# A helical minibinder on antiporter subunit E

The surface we are covering has a helix rich in aromatic side chains, a neighboring stretch of strand, and a loop that trails from another helix. It belongs to the putative monovalent cation/H+ antiporter subunit E from Corynebacterium, and a minibinder of 79 residues lays two helices across it.

Here is the target: MNTLIYIPWLIKEIVVSAVTLAFSALRPHTGFDPVVVAYPLRVRSQWQIFWFSTSITVTPGTLSLGLRAPKREGDPTILLVQAVHGADPREVVDGLADMEARLAPAVRGQELQLAEDYYRRVS

Here is the starting binder: MKKEKEIKKALLLLILIQMKKVLFTASIVIIVIFRASGGGEDPDEVPEEGLKELNEHDRETARLINKTIKELKKLRKNA

Predicted starting complex, target first:
Amino acid sequence: MNTLIYIPWLIKEIVVSAVTLAFSALRPHTGFDPVVVAYPLRVRSQWQIFWFSTSITVTPGTLSLGLRAPKREGDPTILLVQAVHGADPREVVDGLADMEARLAPAVRGQELQLAEDYYRRVS
Amino acid sequence: MKKEKEIKKALLLLILIQMKKVLFTASIVIIVIFRASGGGEDPDEVPEEGLKELNEHDRETARLINKTIKELKKLRKNA
Repeated sequence: MNTLIYIPWLIKEIVVSAVTLAFSALRPHTGFDPVVVAYPLRVRSQWQIFWFSTSITVTPGTLSLGLRAPKREGDPTILLVQAVHGADPREVVDGLADMEARLAPAVRGQELQLAEDYYRRVS
Repeated sequence: MKKEKEIKKALLLLILIQMKKVLFTASIVIIVIFRASGGGEDPDEVPEEGLKELNEHDRETARLINKTIKELKKLRKNA
């Protein structure tokens, strides 16, 4: 199983994110540009969605806000994620996609069904 | 009243919010694991219910974080 690889990687991501947040807090311009992304899930299992969402929330600077059910068959379930460092929303999406693939390696070959209007700034 | 002190207070609050969300998430994970181990109901329903509780709490946390970031930006801009 990938648990032995995923957990150490996640701990590393948590530490890196915490350090990044602390340094942002010390700078004169904090770099906080909060964004909410509508992340199109590739994982399908309720357990995988649960582990992905908790991994996001334990990572400093990100929060799992809720699920949006697919409107029609074939559409992905959407996970709403807030990131406090959202200057580049595509980087936020790419980071989430990397985390999802590390949690569930089988999804690596799947294209993200990212909507054109996939993010909204929190002003 | 010192503006620098209010900025440091807002930054400390952001850090404390992150710590609180981590602790709450850990408690949800523990409860979900315990319920799934304890018995015999639909195993997919337990994590689904746990996720609903996590997301509800996180939406409240997001509102507090966003308010605090907005106040921080005002303090640094209006100085």

Nobody has measured binding here, so every structure and effect is a computed prediction. Each variant is built on the current lead, initially the starting design, and compared with it. Mutations are always in the binder, and the partners they touch are the target's.

## The loop and the aromatic helix

We begin with T to I at position 25, T to I at position 61 and R to Y at position 76, which together are predicted to diminish binding sharply. Binder R76 hydrogen bonds to the target backbone at A25, R27 and P28, and tyrosine keeps only the R27 bond. Binder I25 shifts from T54 toward T57, while position 61 stays against L63.

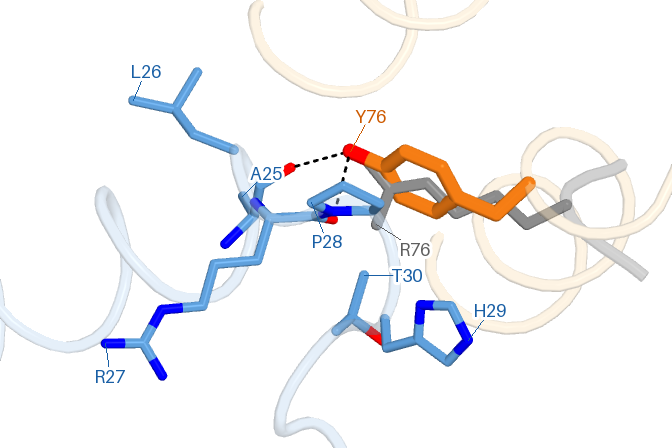
R to Y at position 76 beside target A25 through T30, with the old side chain gray, the new one orange and the target blue. The close-ups each come from a single predicted structure, whose polar contacts are dashed; the discussion ignores those that don't recur across predictions.

Next come A to V at position 36, D to S at position 44 and K to T at position 73. Predicted binding diminishes. Valine still meets the target's W47, but serine hardly reaches Q46, and threonine, perhaps too short, loses lysine's hydrogen bond to the F32 backbone.

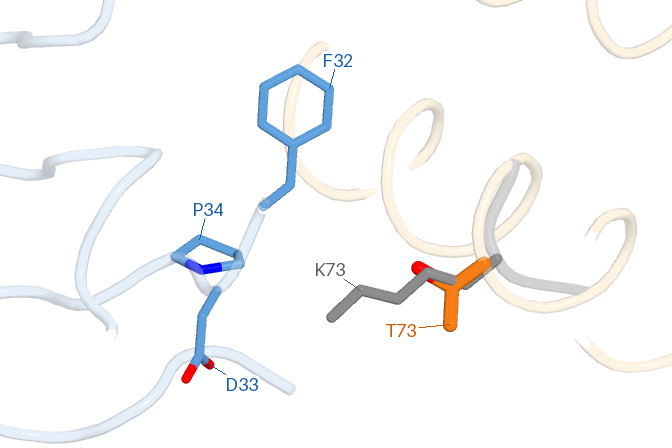
K to T at position 73, with target F32, D33 and P34.

With K to R at position 21, V to I at position 32 and L to V at position 51, binding is predicted to diminish greatly. The variant cannot be placed reliably, so we know only the old contacts. Binder K21 bonds to the target backbone at T57, T59 and T62, a site that may suit a compact amine better than arginine's broad tip, although the other mutations could be responsible.

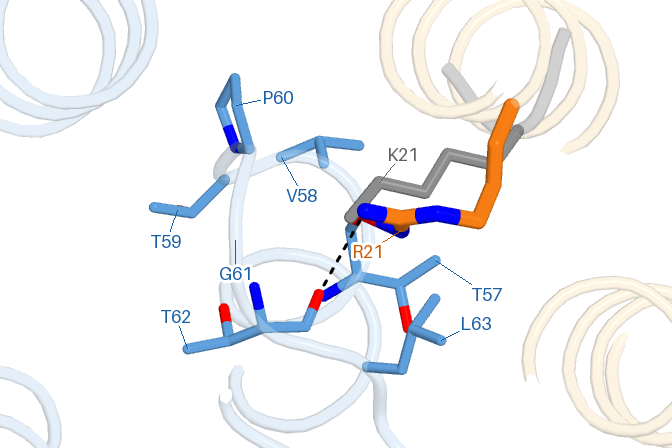
K to R at position 21, with target T57 through L63.

Combining L to I at position 11, V to T at position 22 and L to E at position 51 is predicted to diminish binding severely. Again the placement is uncertain. The original side chains rest against target A25, V58 and L67 respectively, so polar groups at 22 and 51 may be poor matches for these greasy partners.

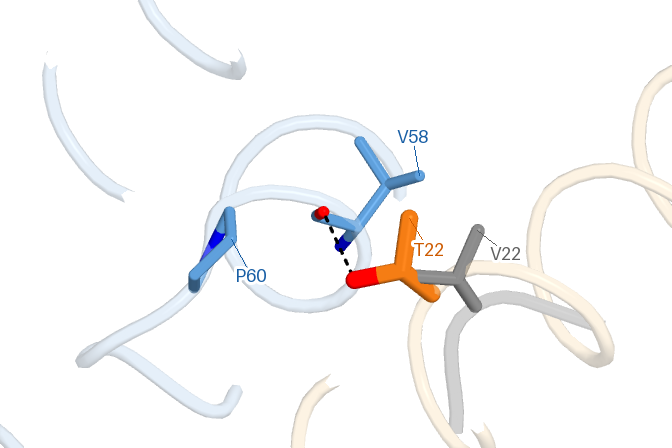
V to T at position 22, near target V58 and P60.

## The middle of the site

Now take V to N at position 32, L to F at position 51 and N to Q at position 55. Binding is predicted to diminish steeply. Phenylalanine adds contacts with target I49 and F50, but position 32 lets go of W47, and glutamine loses asparagine's hold on S64, L65 and G66. The losses apparently outweigh the gain.

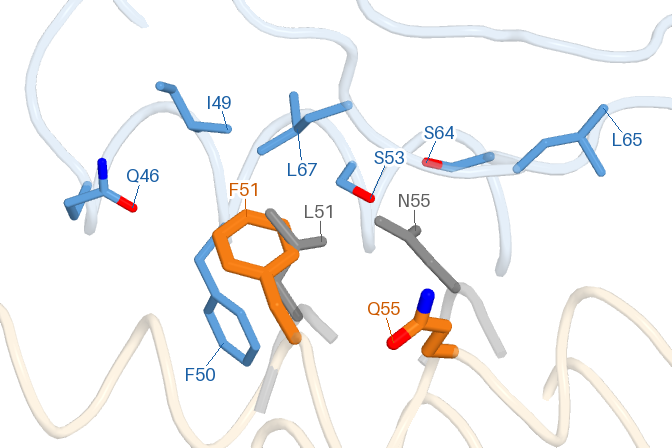
L to F at position 51 and N to Q at position 55, with target residues including I49, F50, S64 and L67.

On its own, Q to E at position 18 leaves predicted binding about the same. Glutamate keeps the contact with target L21 and the bond to the G61 backbone, and also touches P60. A similar shape seems to suffice, but the current lead keeps glutamine.

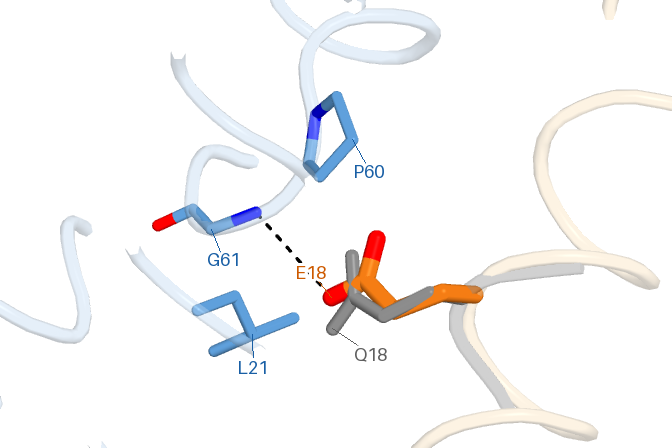
Q to E at position 18, with target L21, P60 and G61.

A lone G to P at position 50 is predicted to diminish binding drastically. Glycine only grazes the target's F50, yet with proline, binder I28 loses F50, and binder D44 and P47 lose Q46. Proline lacks the amide hydrogen a helix relies on, so it probably distorts the second helix.

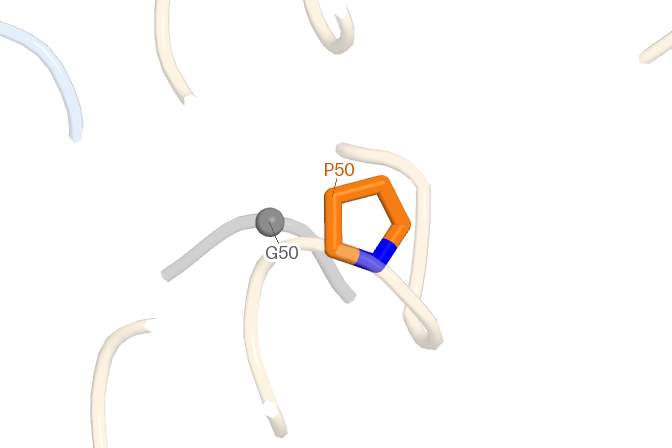
G to P at position 50, with the old binder overlaid on the new pose and no target residue near enough to draw.

## The rims and the strand

We turn to L to P at position 14, D to E at position 44 and K to L at position 73. This set is predicted to diminish binding heavily. The target's F32 loses both binder L14 against it and binder K73's bond to its backbone, while glutamate only brushes Q46. Proline may also disturb the first helix.

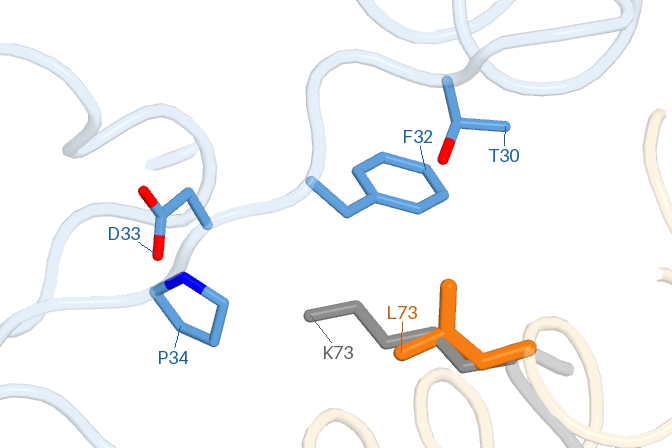
K to L at position 73, beside target T30 and F32 through P34.

What about A to W at position 36, R to W at position 59 and K to Y at position 73? The prediction is greatly diminished binding. The tryptophans keep the old partners, target W47 and L65, but tyrosine gives up the F32 bond. Binder N55 and D58 also lose their bonds to S64, perhaps because the added bulk shifts the helix.

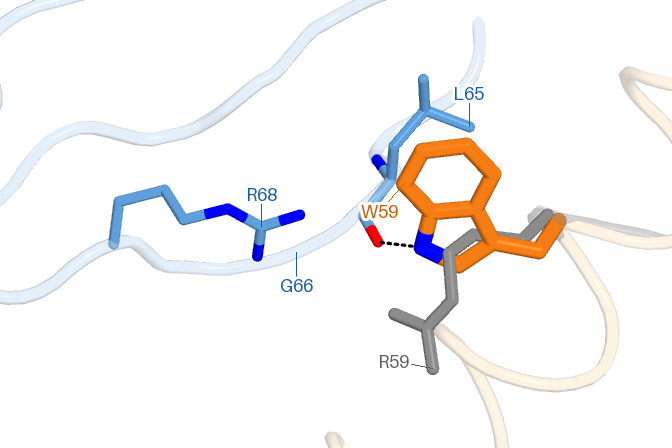
R to W at position 59, with target L65, G66 and R68.

Together, D to H at position 44, L to V at position 72 and R to F at position 76 are predicted to diminish binding. Histidine scarcely meets target Q46, and valine falls short of the F32 that leucine reaches. Phenylalanine still lies against P28 and T30, but its ring cannot replace arginine's hydrogen bonds.

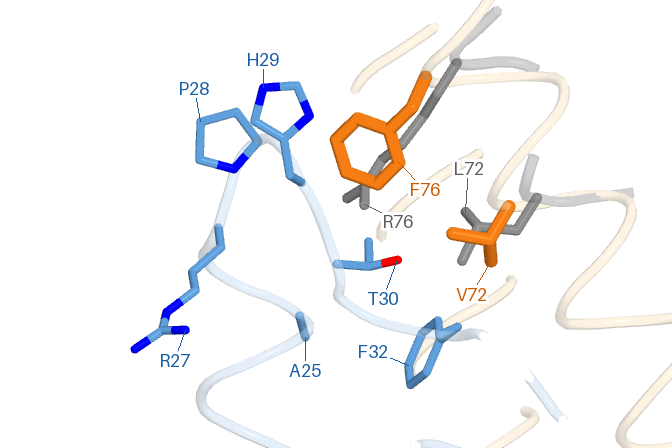
R to F at position 76 and L to V at position 72, with target residues including P28, T30 and F32.

For V to S at position 22, A to R at position 62 and K to M at position 73, predicted binding diminishes sharply. No dependable arrangement emerges, so the cause is open. Binder A62 sits just off target L63, L65 and Q82, where arginine might be crowded. Serine offers V58 less nonpolar surface, and methionine cannot donate lysine's hydrogen bond.

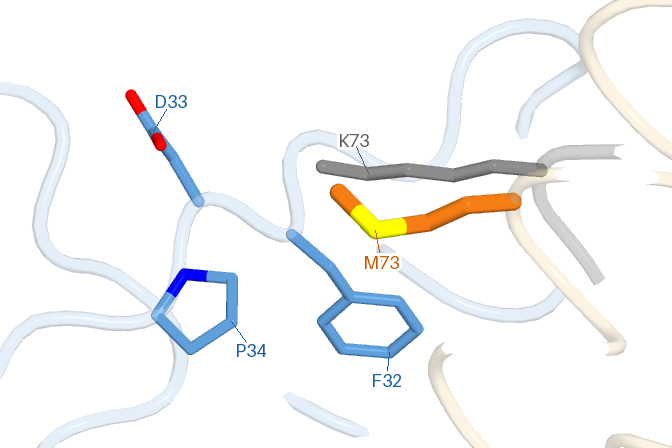
K to M at position 73, with the variant overlaid on the earlier design's pose beside target F32, D33 and P34.

Consider V to I at position 22, P to A at position 47 and R to E at position 76. These are predicted to boost binding, and all three enter the current lead. Isoleucine stays against target V58, and alanine keeps Q46, W47 and F50. Glutamate trades arginine's bonds for new ones to the side chain and backbone of T30. Those bonds, a larger nonpolar group or a steadier helix could each contribute.

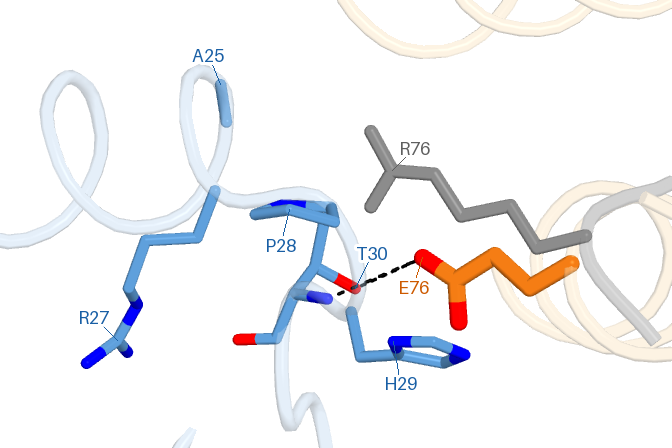
R to E at position 76, with target A25 and R27 through T30.

## Along the second helix and across to the first

Changing D to N at position 44 makes no appreciable difference to predicted binding. In the current lead, aspartate only skims target Q46 and W47. Asparagine settles against Q46 and bonds to the W47 backbone, but binder A47 loses Q46, which may offset the gain.

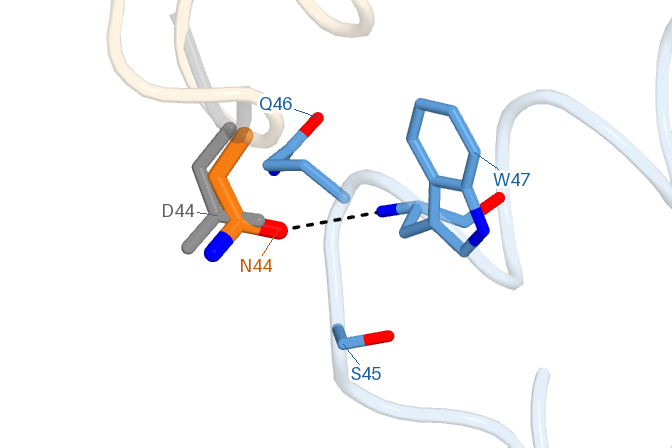
D to N at position 44, with target S45, Q46 and W47.

The combination of L to S at position 54, D to L at position 58 and K to F at position 73 is predicted to diminish binding substantially. Serine abandons leucine's contacts with target S53, T54 and T57, and position 58 loses its hydrogen bonds to T57 and S64. Phenylalanine finds F32, P34 and S123, apparently too little to compensate.

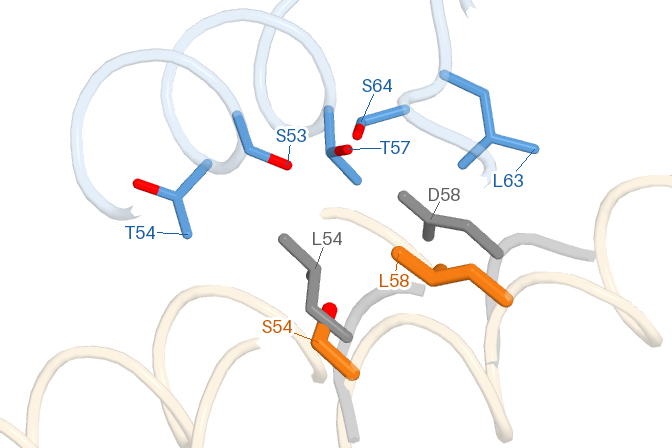
D to L at position 58 and L to S at position 54, with target S53, T54, T57, L63 and S64.

With L to F at position 11, predicted binding holds level. Either side chain rests against target A25, and the ring finds no new partner.

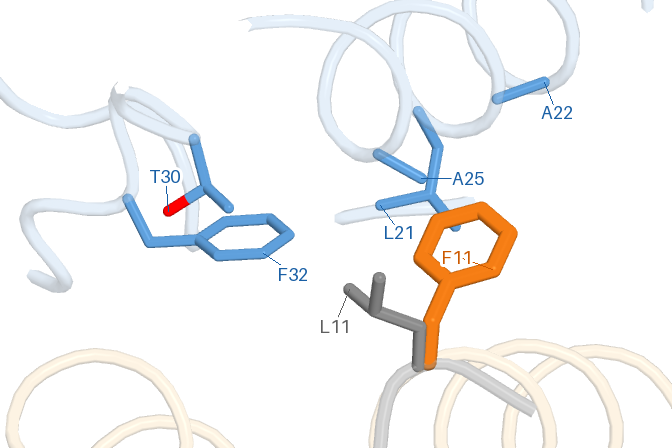
L to F at position 11, with target L21, A22, A25, T30 and F32.

Trying D to F at position 44 leaves predicted binding essentially unchanged. The ring leans on target W47, while binder A47 again loses Q46. This position seems indifferent to quite different chemistries, and the current lead keeps aspartate.

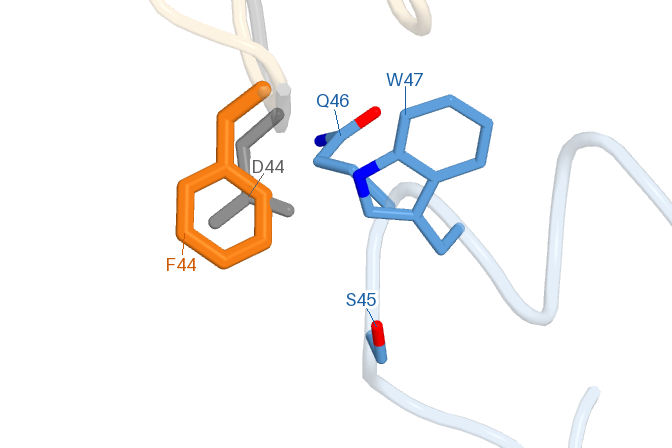
D to F at position 44, beside target S45, Q46 and W47.

Then we have I to Q at position 22, N to E at position 66 and E to A at position 76, which are predicted to diminish binding. Glutamine adds a bond to the target's V58 backbone. However, position 66 loses its bond to Q82 and alanine loses those to T30, plausibly a poor exchange.

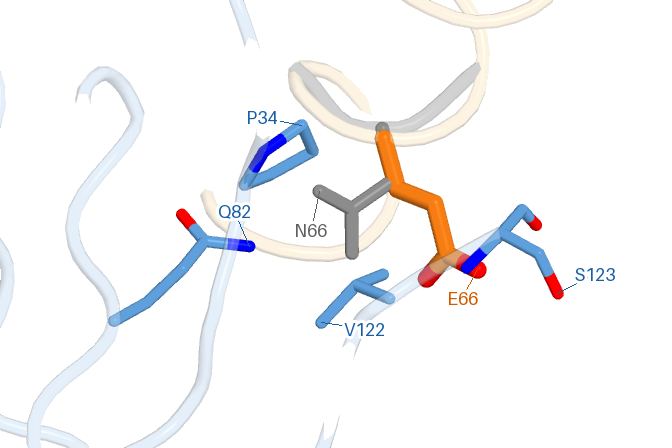
N to E at position 66, with target P34, Q82, V122 and S123.

A single mutation, D to N at position 58, is predicted to boost binding and joins the current lead. Asparagine keeps aspartate's bonds to target T57 and the S64 backbone, and stays against L63. Elsewhere, binder L51 gains F50 and binder L54 loses T57. A likely reason for the benefit is that a neutral amide makes these bonds without the cost of burying a charge.

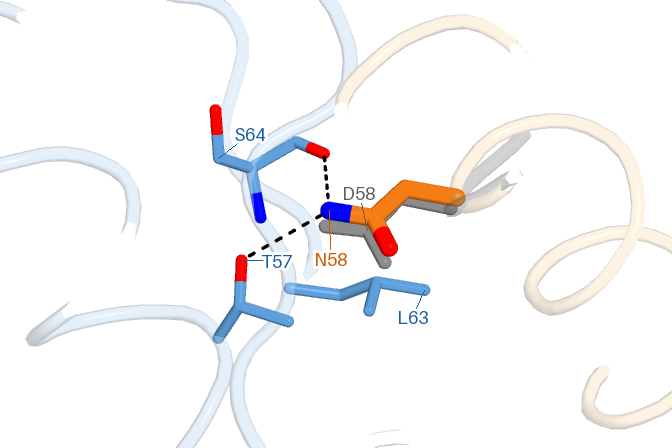
D to N at position 58, with target T57, L63 and S64.

Now change M to S at position 1, L to K at position 11 and N to L at position 55. Predicted binding gets a boost, and all three carry forward. Position 1 has no lasting target contact either way. Lysine stays against target A25 and adds bonds to the A25 and R27 backbone. Leucine gives up the S64 hydrogen bond but covers S64 through L67. Either new set of contacts could explain the gain.

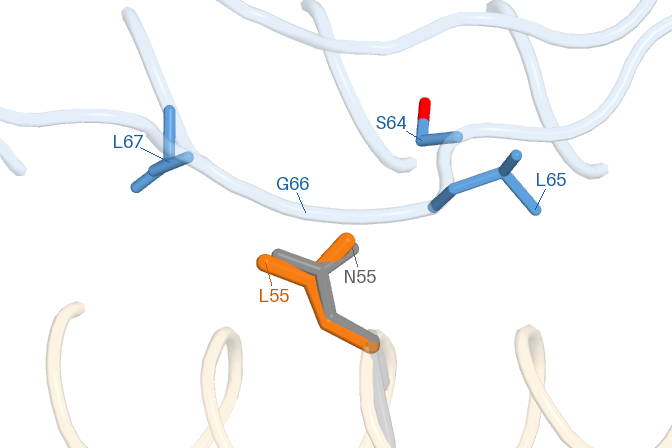
N to L at position 55, with target S64, L65, G66 and L67.

## What this target wants

That variant is the best overall, and it is predicted to bind far better than the starting design, with a confidently modelled interface.

Its sequence is: SKKEKEIKKAKLLLILIQMKKILFTASIVIIVIFRASGGGEDPDEVAEEGLKELLEHNRETARLINKTIKELKKLEKNA

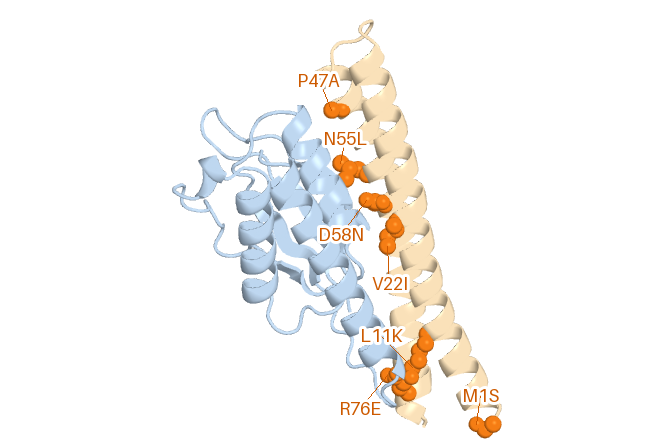
The final complex, with the target pale blue, the binder pale orange and side chains that differ from the start as orange spheres.

The predictions favor a nonpolar face, with binder I22, T25, I28, V29, V32 and I33 covering target W47, F50, W51, T54 and V58. They favor leucines at binder positions 51, 54 and 55 along the target's helix and strand, and binder L14, I69 and L72 around target F32.

Around that face, they favor side chains that can hydrogen bond, often to the target's backbone. Binder K21 serves the turn from T57 to T62, binder K11, K73 and E76 hold the stretch from A25 to F32, and binder N66 meets Q82. The clearest preference is neutral asparagine over aspartate at position 58, since most other mutations come in groups.

Positions 18 and 44 tolerate the single changes tried. The predictions argue against proline at position 50 and, less certainly, against shrinking the nonpolar contacts or replacing hydrogen-bonding side chains with rings that add only bulk.